The target is a CdiI immunity protein domain-containing protein from Polyangiaceae.

Target sequence: MVKTQLAAIRRLCADLGLPEGGPYTQDWAYELPEEFRSEAHFYRYVDAYQNAAYGDLERQVLVELTLDVVNDLMQRDGGTGEAAWSTLATVIRRHPGLHRDQVEYWASFDADLEDAFTLTPLVRELWNELYGA

Starting nanobody, numbered sequentially: QVQLVESGGRLVQTGGSLRLSCAASGDTDSIDIMGWFRQAPGKEREFVAAIIVEDDKPYYADSVAGRFTISRDNAKNTVALQMNSLKPEDTAIYYCAAKTVLSLRRYQIYWGQGTQVTVSS

The two are predicted to dock like this:
């Protein structure tokens, strides 16, 4: 069982054939090359999330990676992005406590929408569904 | 909080060798990466070497690969940089650096105060 987020990233890179980046890379998921941010890769990452051998840290990394990829897809092709978002939201709903901080970050409640992520309106809806009073 | 203390910097001749050491204290269980950066007069701080705490995998800047070796000792709170075949362009203040990953998007880099290495002709 991996004990750190760095170890989870490195395990997923080995298992999925992804580049790890440098030792002082600040945001591994955001910095992944475009060839790993496709619709096909998104569904590959969703499938990996189901792997029973992965723990909470791997699942958190996979959700962060898929959030970055869906945000890209939404910018390129809204229809493809919306279908991917629907799938990702279903994944997050399975473990809402595990992904709460990730959903909060992407909801960007401290930013105006013009300064927030493309996904932010949809993520705000999900946050209200899962964590709203 | 993590505190880092470097030692071992001194004057050496071209072609010589030098070993730097860095001791970490405080919340050392949180450290994911230890490494070294350097800054020469009039230049930006640059990456030299790093080691991943989990499996001791090393990384090196191209300019030092084959000449420098990074390692951790059995105490696991200390990282060392063995510098061989030293050149005048290796002259710099060498900084120990430790990276902790606080959350998926947040990390903290801790810096030592630096130790001077001077390589003379």
């Amino acid at each position: 069982m991996v004990k750190t987020q760095l170890a989870a990233i490195r395990r997923l890179c080995a298992d999925l054939g992804l580049p790890e980046g440098g030792p002082y890379t600040q945001d591994w998921a955001y910095e992944l090359p475009e060839e790993f941010r496709s619709e096909a890769h998104f569904y590959r990452y969703v499938d990996a999330y189901q792997n029973a051998a992965y723990g909470d840290l791997e699942r958190q990394v996979l959700v962060e990676l898929t959030l970055d990829v869906v945000n890209d897809l939404m910018q390129r092709d809204g229809g493809t992005g919306e279908a991917a978002w629907s799938t990702l939201a279903t994944v997050i709903r399975r473990h809402p406590g595990l992904h709460r901080d990730q959903v909060e970050y992407w909801a960007s409640f401290d930013a105006d929408l013009e300064d927030a992520f493309t996904l932010t309106p949809l993520v705000r809806e999900l946050w209200n569904e899962l964590y709203g009073a | 909080q993590v505190q880092l203390v470097e030692s071992g910097g001194r004057l050496v001749q071209t072609g010589g060798s030098l070993r730097l050491s860095c001791a970490a204290s405080g919340d050392t269980d949180s450290i994911d990466i230890m490494g070294w950066f350097r800054q020469a007069p009039g230049k930006e701080r640059e990456f030299v070497a790093a080691i991943i705490v989990e499996d001791d995998k090393p990384y090196y800047a191209d300019s030092v690969a084959g000449r420098f070796t990074i390692s951790r000792d059995n105490a696991k709170n200390t990282v060392a940089l063995q510098m061989n075949s030293l050149k005048p362009e290796d002259t710099a203040i060498y900084y120990c650096a430790a990276k902790t990953v606080l959350s998926l998007r947040r990390y903290q880099i801790y810096w030592g105060q630096g130790t001077q290495v001077t390589v003379s002709s």

Every structure and outcome here is a computed prediction, not a laboratory measurement.

## Design 1

Mutating the nanobody's aspartate 55 to phenylalanine and serine 103 to methionine was predicted to weaken binding severely. Asp55 in CDR2 had formed a salt bridge with target Arg10, while Ser103 in CDR3 only grazed target Gln5. The variant had no reliable pose. Losing the charge pair may explain that, but neither mutation was tested alone.

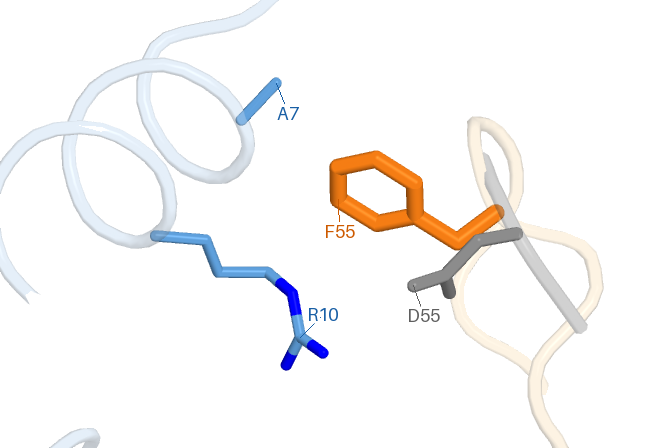
Aspartate 55 to phenylalanine near target Ala7 and Arg10, with the old side chain gray, the new one orange and target residues blue. Each close-up shows one of several predicted models, with close polar atoms joined by dashes; the text follows the consensus of the predictions, so the two can differ.

## Design 2

Isoleucine 33 to proline with arginine 105 to threonine scored above the starting nanobody, and both were kept. Pro33 in CDR1 still lay against target Pro23 and Tyr24 but left Leu6. In CDR3, Arg105 had paired with target Asp27, Glu64 and Asp68. Thr105 instead packed against target Ile9, Trp28, Ala29, Val61 and Glu64, with a backbone hydrogen bond to Trp28. The nanobody's Arg106 took over the Glu64 salt bridge, perhaps offsetting the lost charge.

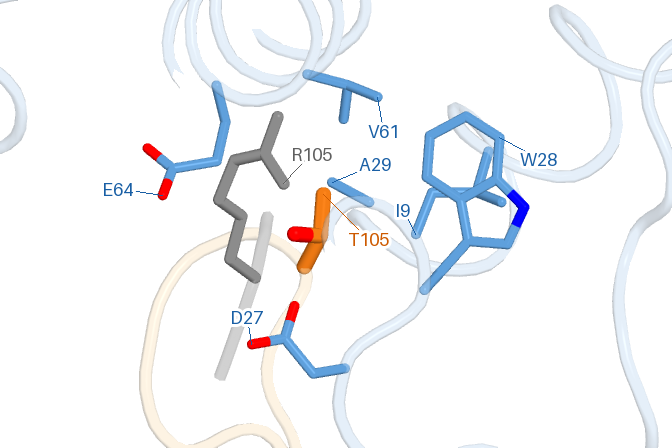
Arginine 105 to threonine among target Ile9, Asp27, Trp28, Ala29, Val61 and Glu64.

## Design 3

Methionine 34 to leucine plus isoleucine 109 to leucine was expected to hurt. Either CDR1 residue at 34 only brushed target Tyr24. In CDR3, Leu109 retained isoleucine's contact with target Tyr24 but not Gln26, so side-chain branching may matter here.

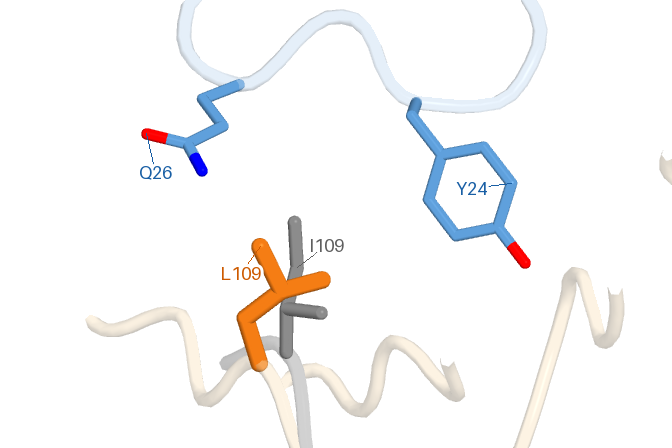
Isoleucine 109 to leucine beside target Tyr24 and Gln26.

## Design 4

Tyrosine 107 to glutamine scored about level with the best design so far and was not adopted. Like the tyrosine, this CDR3 glutamine packed on target Gln26 and hydrogen-bonded to its backbone, although contact with target Ile9 disappeared. The ring seemed dispensable.

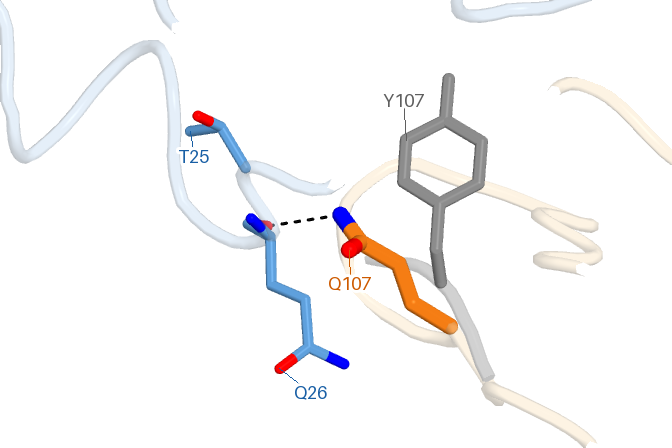
Tyrosine 107 to glutamine beside target Thr25 and Gln26.

## Design 5

Together, alanine 97 to leucine and arginine 106 to valine were predicted to impair binding greatly. Ala97, at the base of CDR3, had rested against target Tyr24 and hydrogen-bonded to it through the backbone. Arg106 had paired with target Glu64. No dependable pose emerged, and either crowding or charge loss could be responsible.

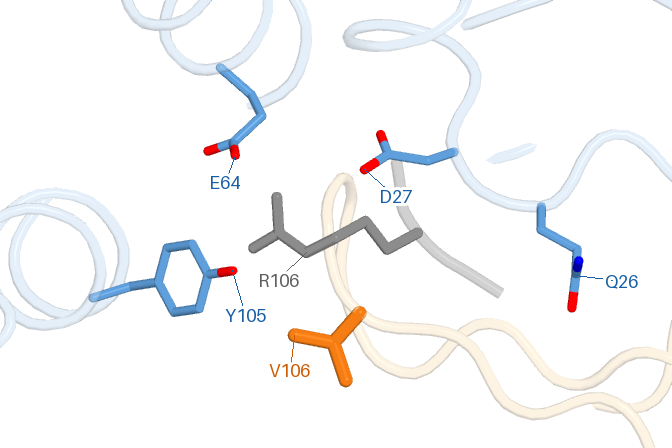
Arginine 106 to valine, overlaid on the earlier pose near target Gln26, Asp27, Glu64 and Tyr105.

## Design 6

On its own, glutamate 54 to glycine was expected to hurt. This CDR2 glutamate had hydrogen-bonded to target Thr4 and packed on Ala7, both of which glycine scarcely reached. Removing the side chain probably cost those contacts and may have loosened the loop.

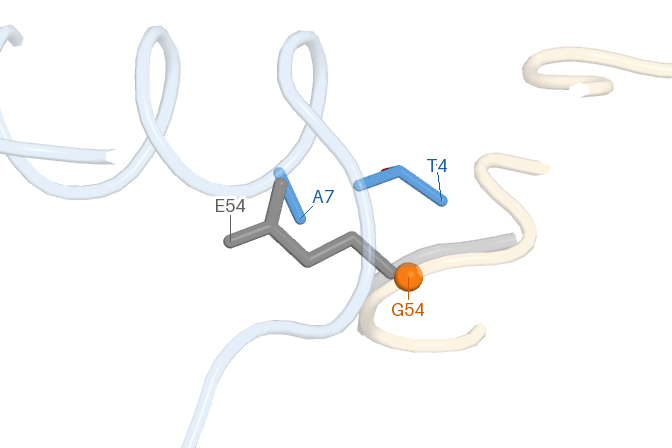
Glutamate 54 to glycine near target Thr4 and Ala7.

## Design 7

Proline 33 to isoleucine with tyrosine 107 to asparagine scored below the best design so far. Ile33 regained target Leu6, while Asn107 bonded to the backbone of target Gln26 without packing against it. Asparagine may be too short to cover that surface as tyrosine and glutamine did, though the two mutations' effects could not be separated.

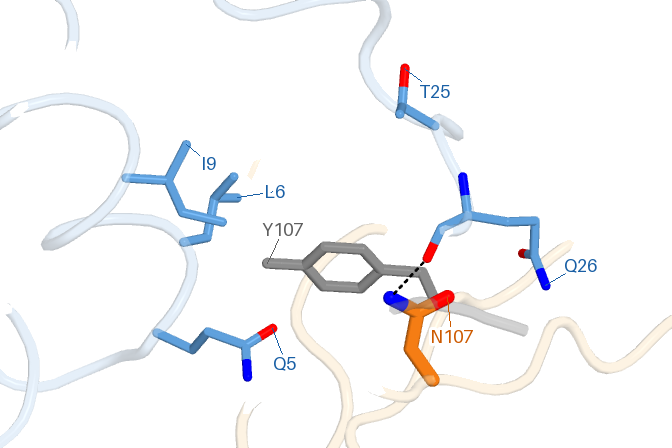
Tyrosine 107 to asparagine near target Gln5, Ile9 and Gln26.

## Design 8

Alanine 97 to valine was predicted to weaken binding drastically. The model could no longer place the nanobody with confidence. Alanine had sat directly against target Tyr24, so there is probably no room for a branched side chain, which could also account for design 5.

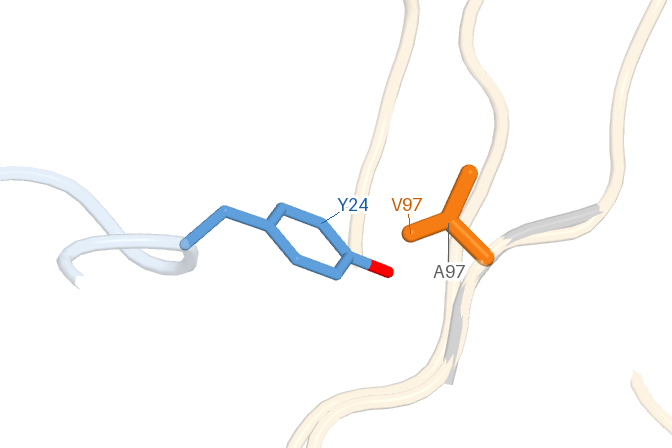
Alanine 97 to valine, overlaid on the earlier pose beside target Tyr24.

## Design 9

Lysine 99 to isoleucine plus arginine 106 to glycine scored far below the best design so far. Lys99 in CDR3 had lain against target Tyr24 and hydrogen-bonded to the backbone of Pro23 and Thr25, bonds that an isoleucine side chain cannot make. Glycine also removed the partner of target Glu64. With no trustworthy pose, the cause stayed unresolved.

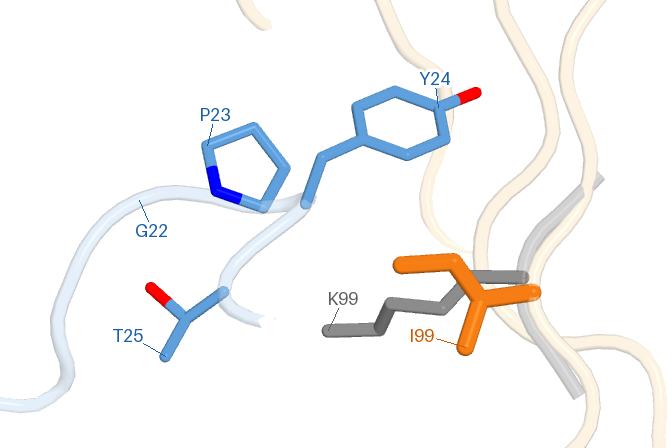
Lysine 99 to isoleucine, overlaid on the earlier pose near target Pro23, Tyr24 and Thr25.

## Design 10

Proline 33 to leucine with isoleucine 109 to valine was predicted to impair binding. Leu33 touched target Leu6 in place of Pro23 and Tyr24, and the shorter Val109 left target Tyr24 and hardly reached Gln26. The nanobody's Gly35 and Phe47 also lost their Tyr24 contacts, suggesting a poorer fit around that loop.

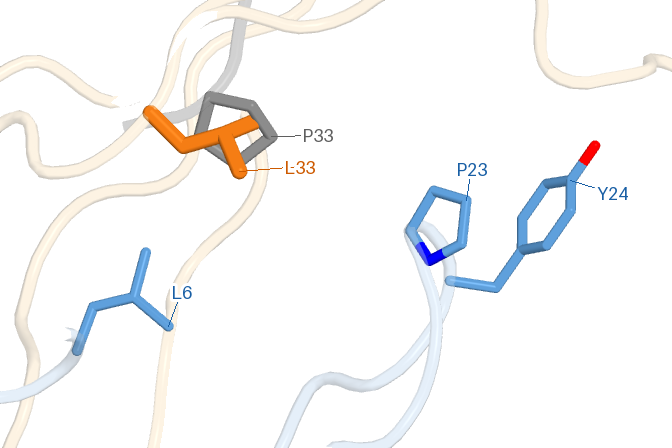
Proline 33 to leucine near target Leu6, Pro23 and Tyr24.

## Design 11

Leucine 104 to isoleucine was expected to help, and it was carried forward. This CDR3 position stayed against target Gln60, Glu64 and Gln102, adding contact with Val61 and a backbone hydrogen bond to Gln5. Branching nearer the backbone may seat the loop better against these helices.

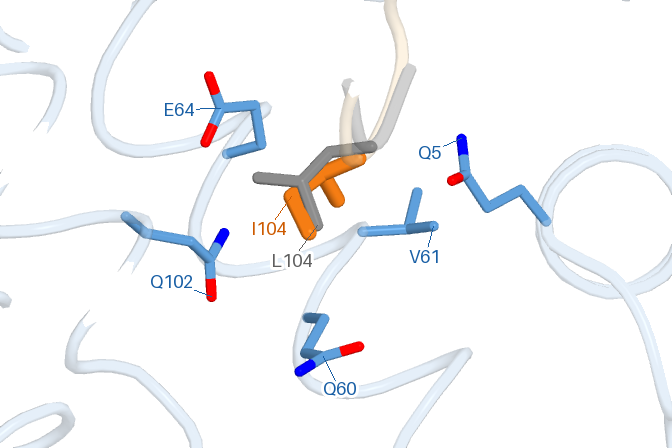
Leucine 104 to isoleucine among target Gln5, Gln60, Val61, Glu64 and Gln102.

## Design 12

Isoleucine 52 to aspartate with threonine 105 to leucine was predicted to strengthen binding substantially, and both joined the best design so far. In CDR2, position 52 traded packing on target Leu6 for a salt bridge with Arg10. Leu105 packed on target Ile9, Trp28, Val61 and Glu64, and its backbone bonded to Gln5 instead of Trp28. Each seemed well matched, with an acid facing a base and a nonpolar side chain facing a largely hydrophobic patch.

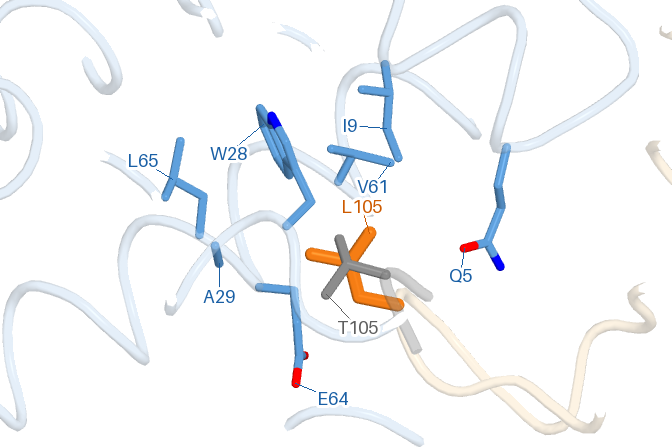
Threonine 105 to leucine among target Gln5, Ile9, Trp28, Val61 and Glu64.

## Design 13

Reverting leucine 105 to threonine scored far below design 12. Threonine recovered the backbone bond with target Trp28 but lost Ile9 and the Gln5 hydrogen bond. This single mutation showed that leucine mattered to the prediction, probably because it filled the patch better.

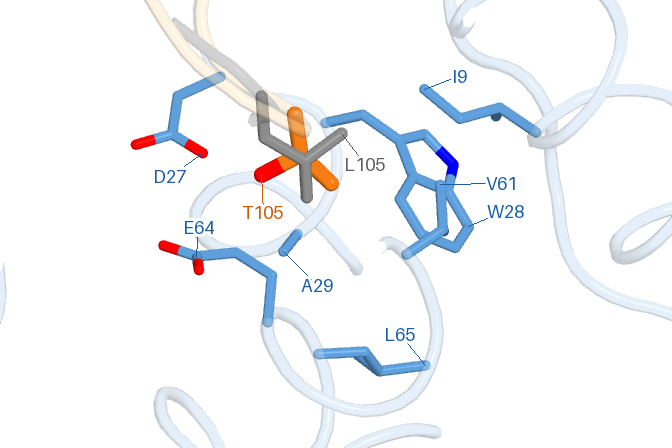
Leucine 105 to threonine near target Ile9, Trp28, Ala29, Val61 and Glu64.

## Design 14

Aspartate 52 to isoleucine with tyrosine 107 to glutamine was expected to hurt badly. Ile52 touched target Leu6 and Arg10 but could form no salt bridge, while Gln107 preserved contacts with target Gln5 and Gln26. Since glutamine had been neutral in design 4, albeit in an earlier background, losing the aspartate was the likelier cause.

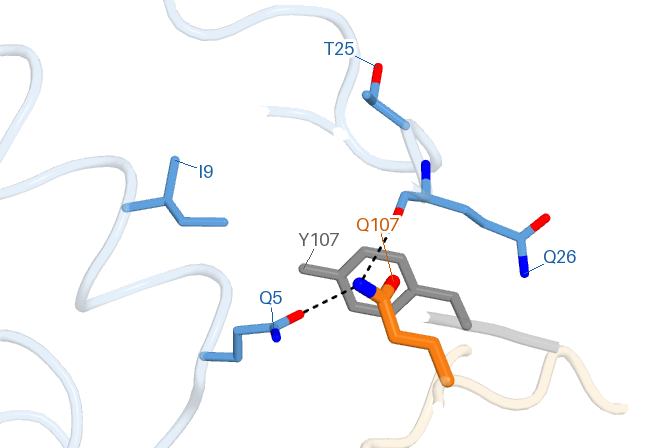
Tyrosine 107 to glutamine near target Gln5, Ile9 and Gln26.

## Design 15

Aspartate 32 to glycine plus aspartate 52 to phenylalanine was predicted to weaken binding sharply. In CDR1, Gly32 gave up a hydrogen bond to target Thr4 and most of the contact with Leu6. Phe52 packed on target Leu6, Arg10 and Pro23, but again the salt bridge vanished. Either loss could have contributed.

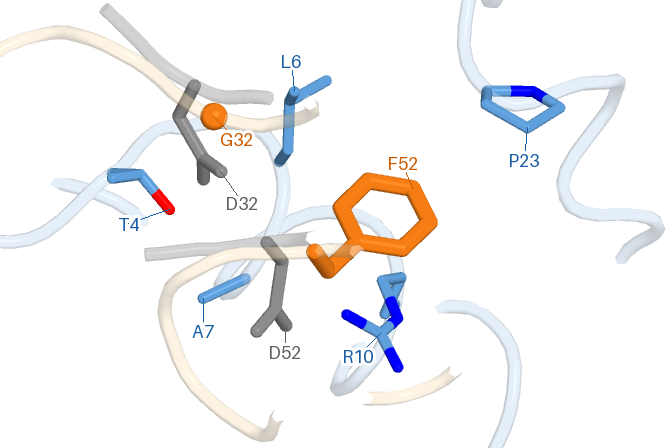
Aspartate 52 to phenylalanine and aspartate 32 to glycine near target Thr4, Leu6, Arg10 and Pro23.

## What the predictions favor

Design 12 was the overall best, carrying Pro33, Asp52, Ile104 and Leu105. It scored far above the start, with a confidently predicted interface.

Final sequence: QVQLVESGGRLVQTGGSLRLSCAASGDTDSIDPMGWFRQAPGKEREFVAAIDVEDDKPYYADSVAGRFTISRDNAKNTVALQMNSLKPEDTAIYYCAAKTVLSILRYQIYWGQGTQVTVSS

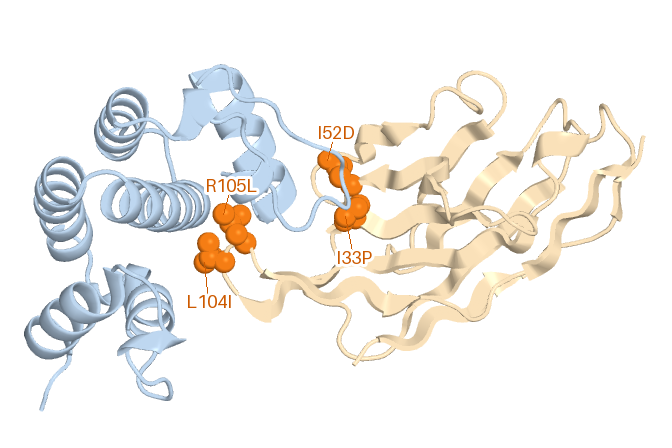
The final complex, with the target pale blue, the nanobody pale orange and side chains that differ from the start as orange spheres.

The predictions favor a close fit around target Pro23 and Tyr24, supplied by the nanobody's Pro33, Phe37, Phe47, small Ala97, hydrogen-bonding Lys99 and Ile109. They also favor leucine at 105 for the target's Ile9, Trp28 and Val61 patch, with isoleucine beside it at 104. Glu54 suits the target's N-terminal end, and position 107 appears to accept tyrosine or glutamine.

Charge pairing also seems to be preferred, with the nanobody's Asp52 and Asp55 facing target Arg10 and its Arg106 facing target Glu64. Designs that removed those charges scored far lower, though always alongside another mutation. The clearest things to avoid are extra bulk at 97, glycine at 54 and threonine in place of Leu105.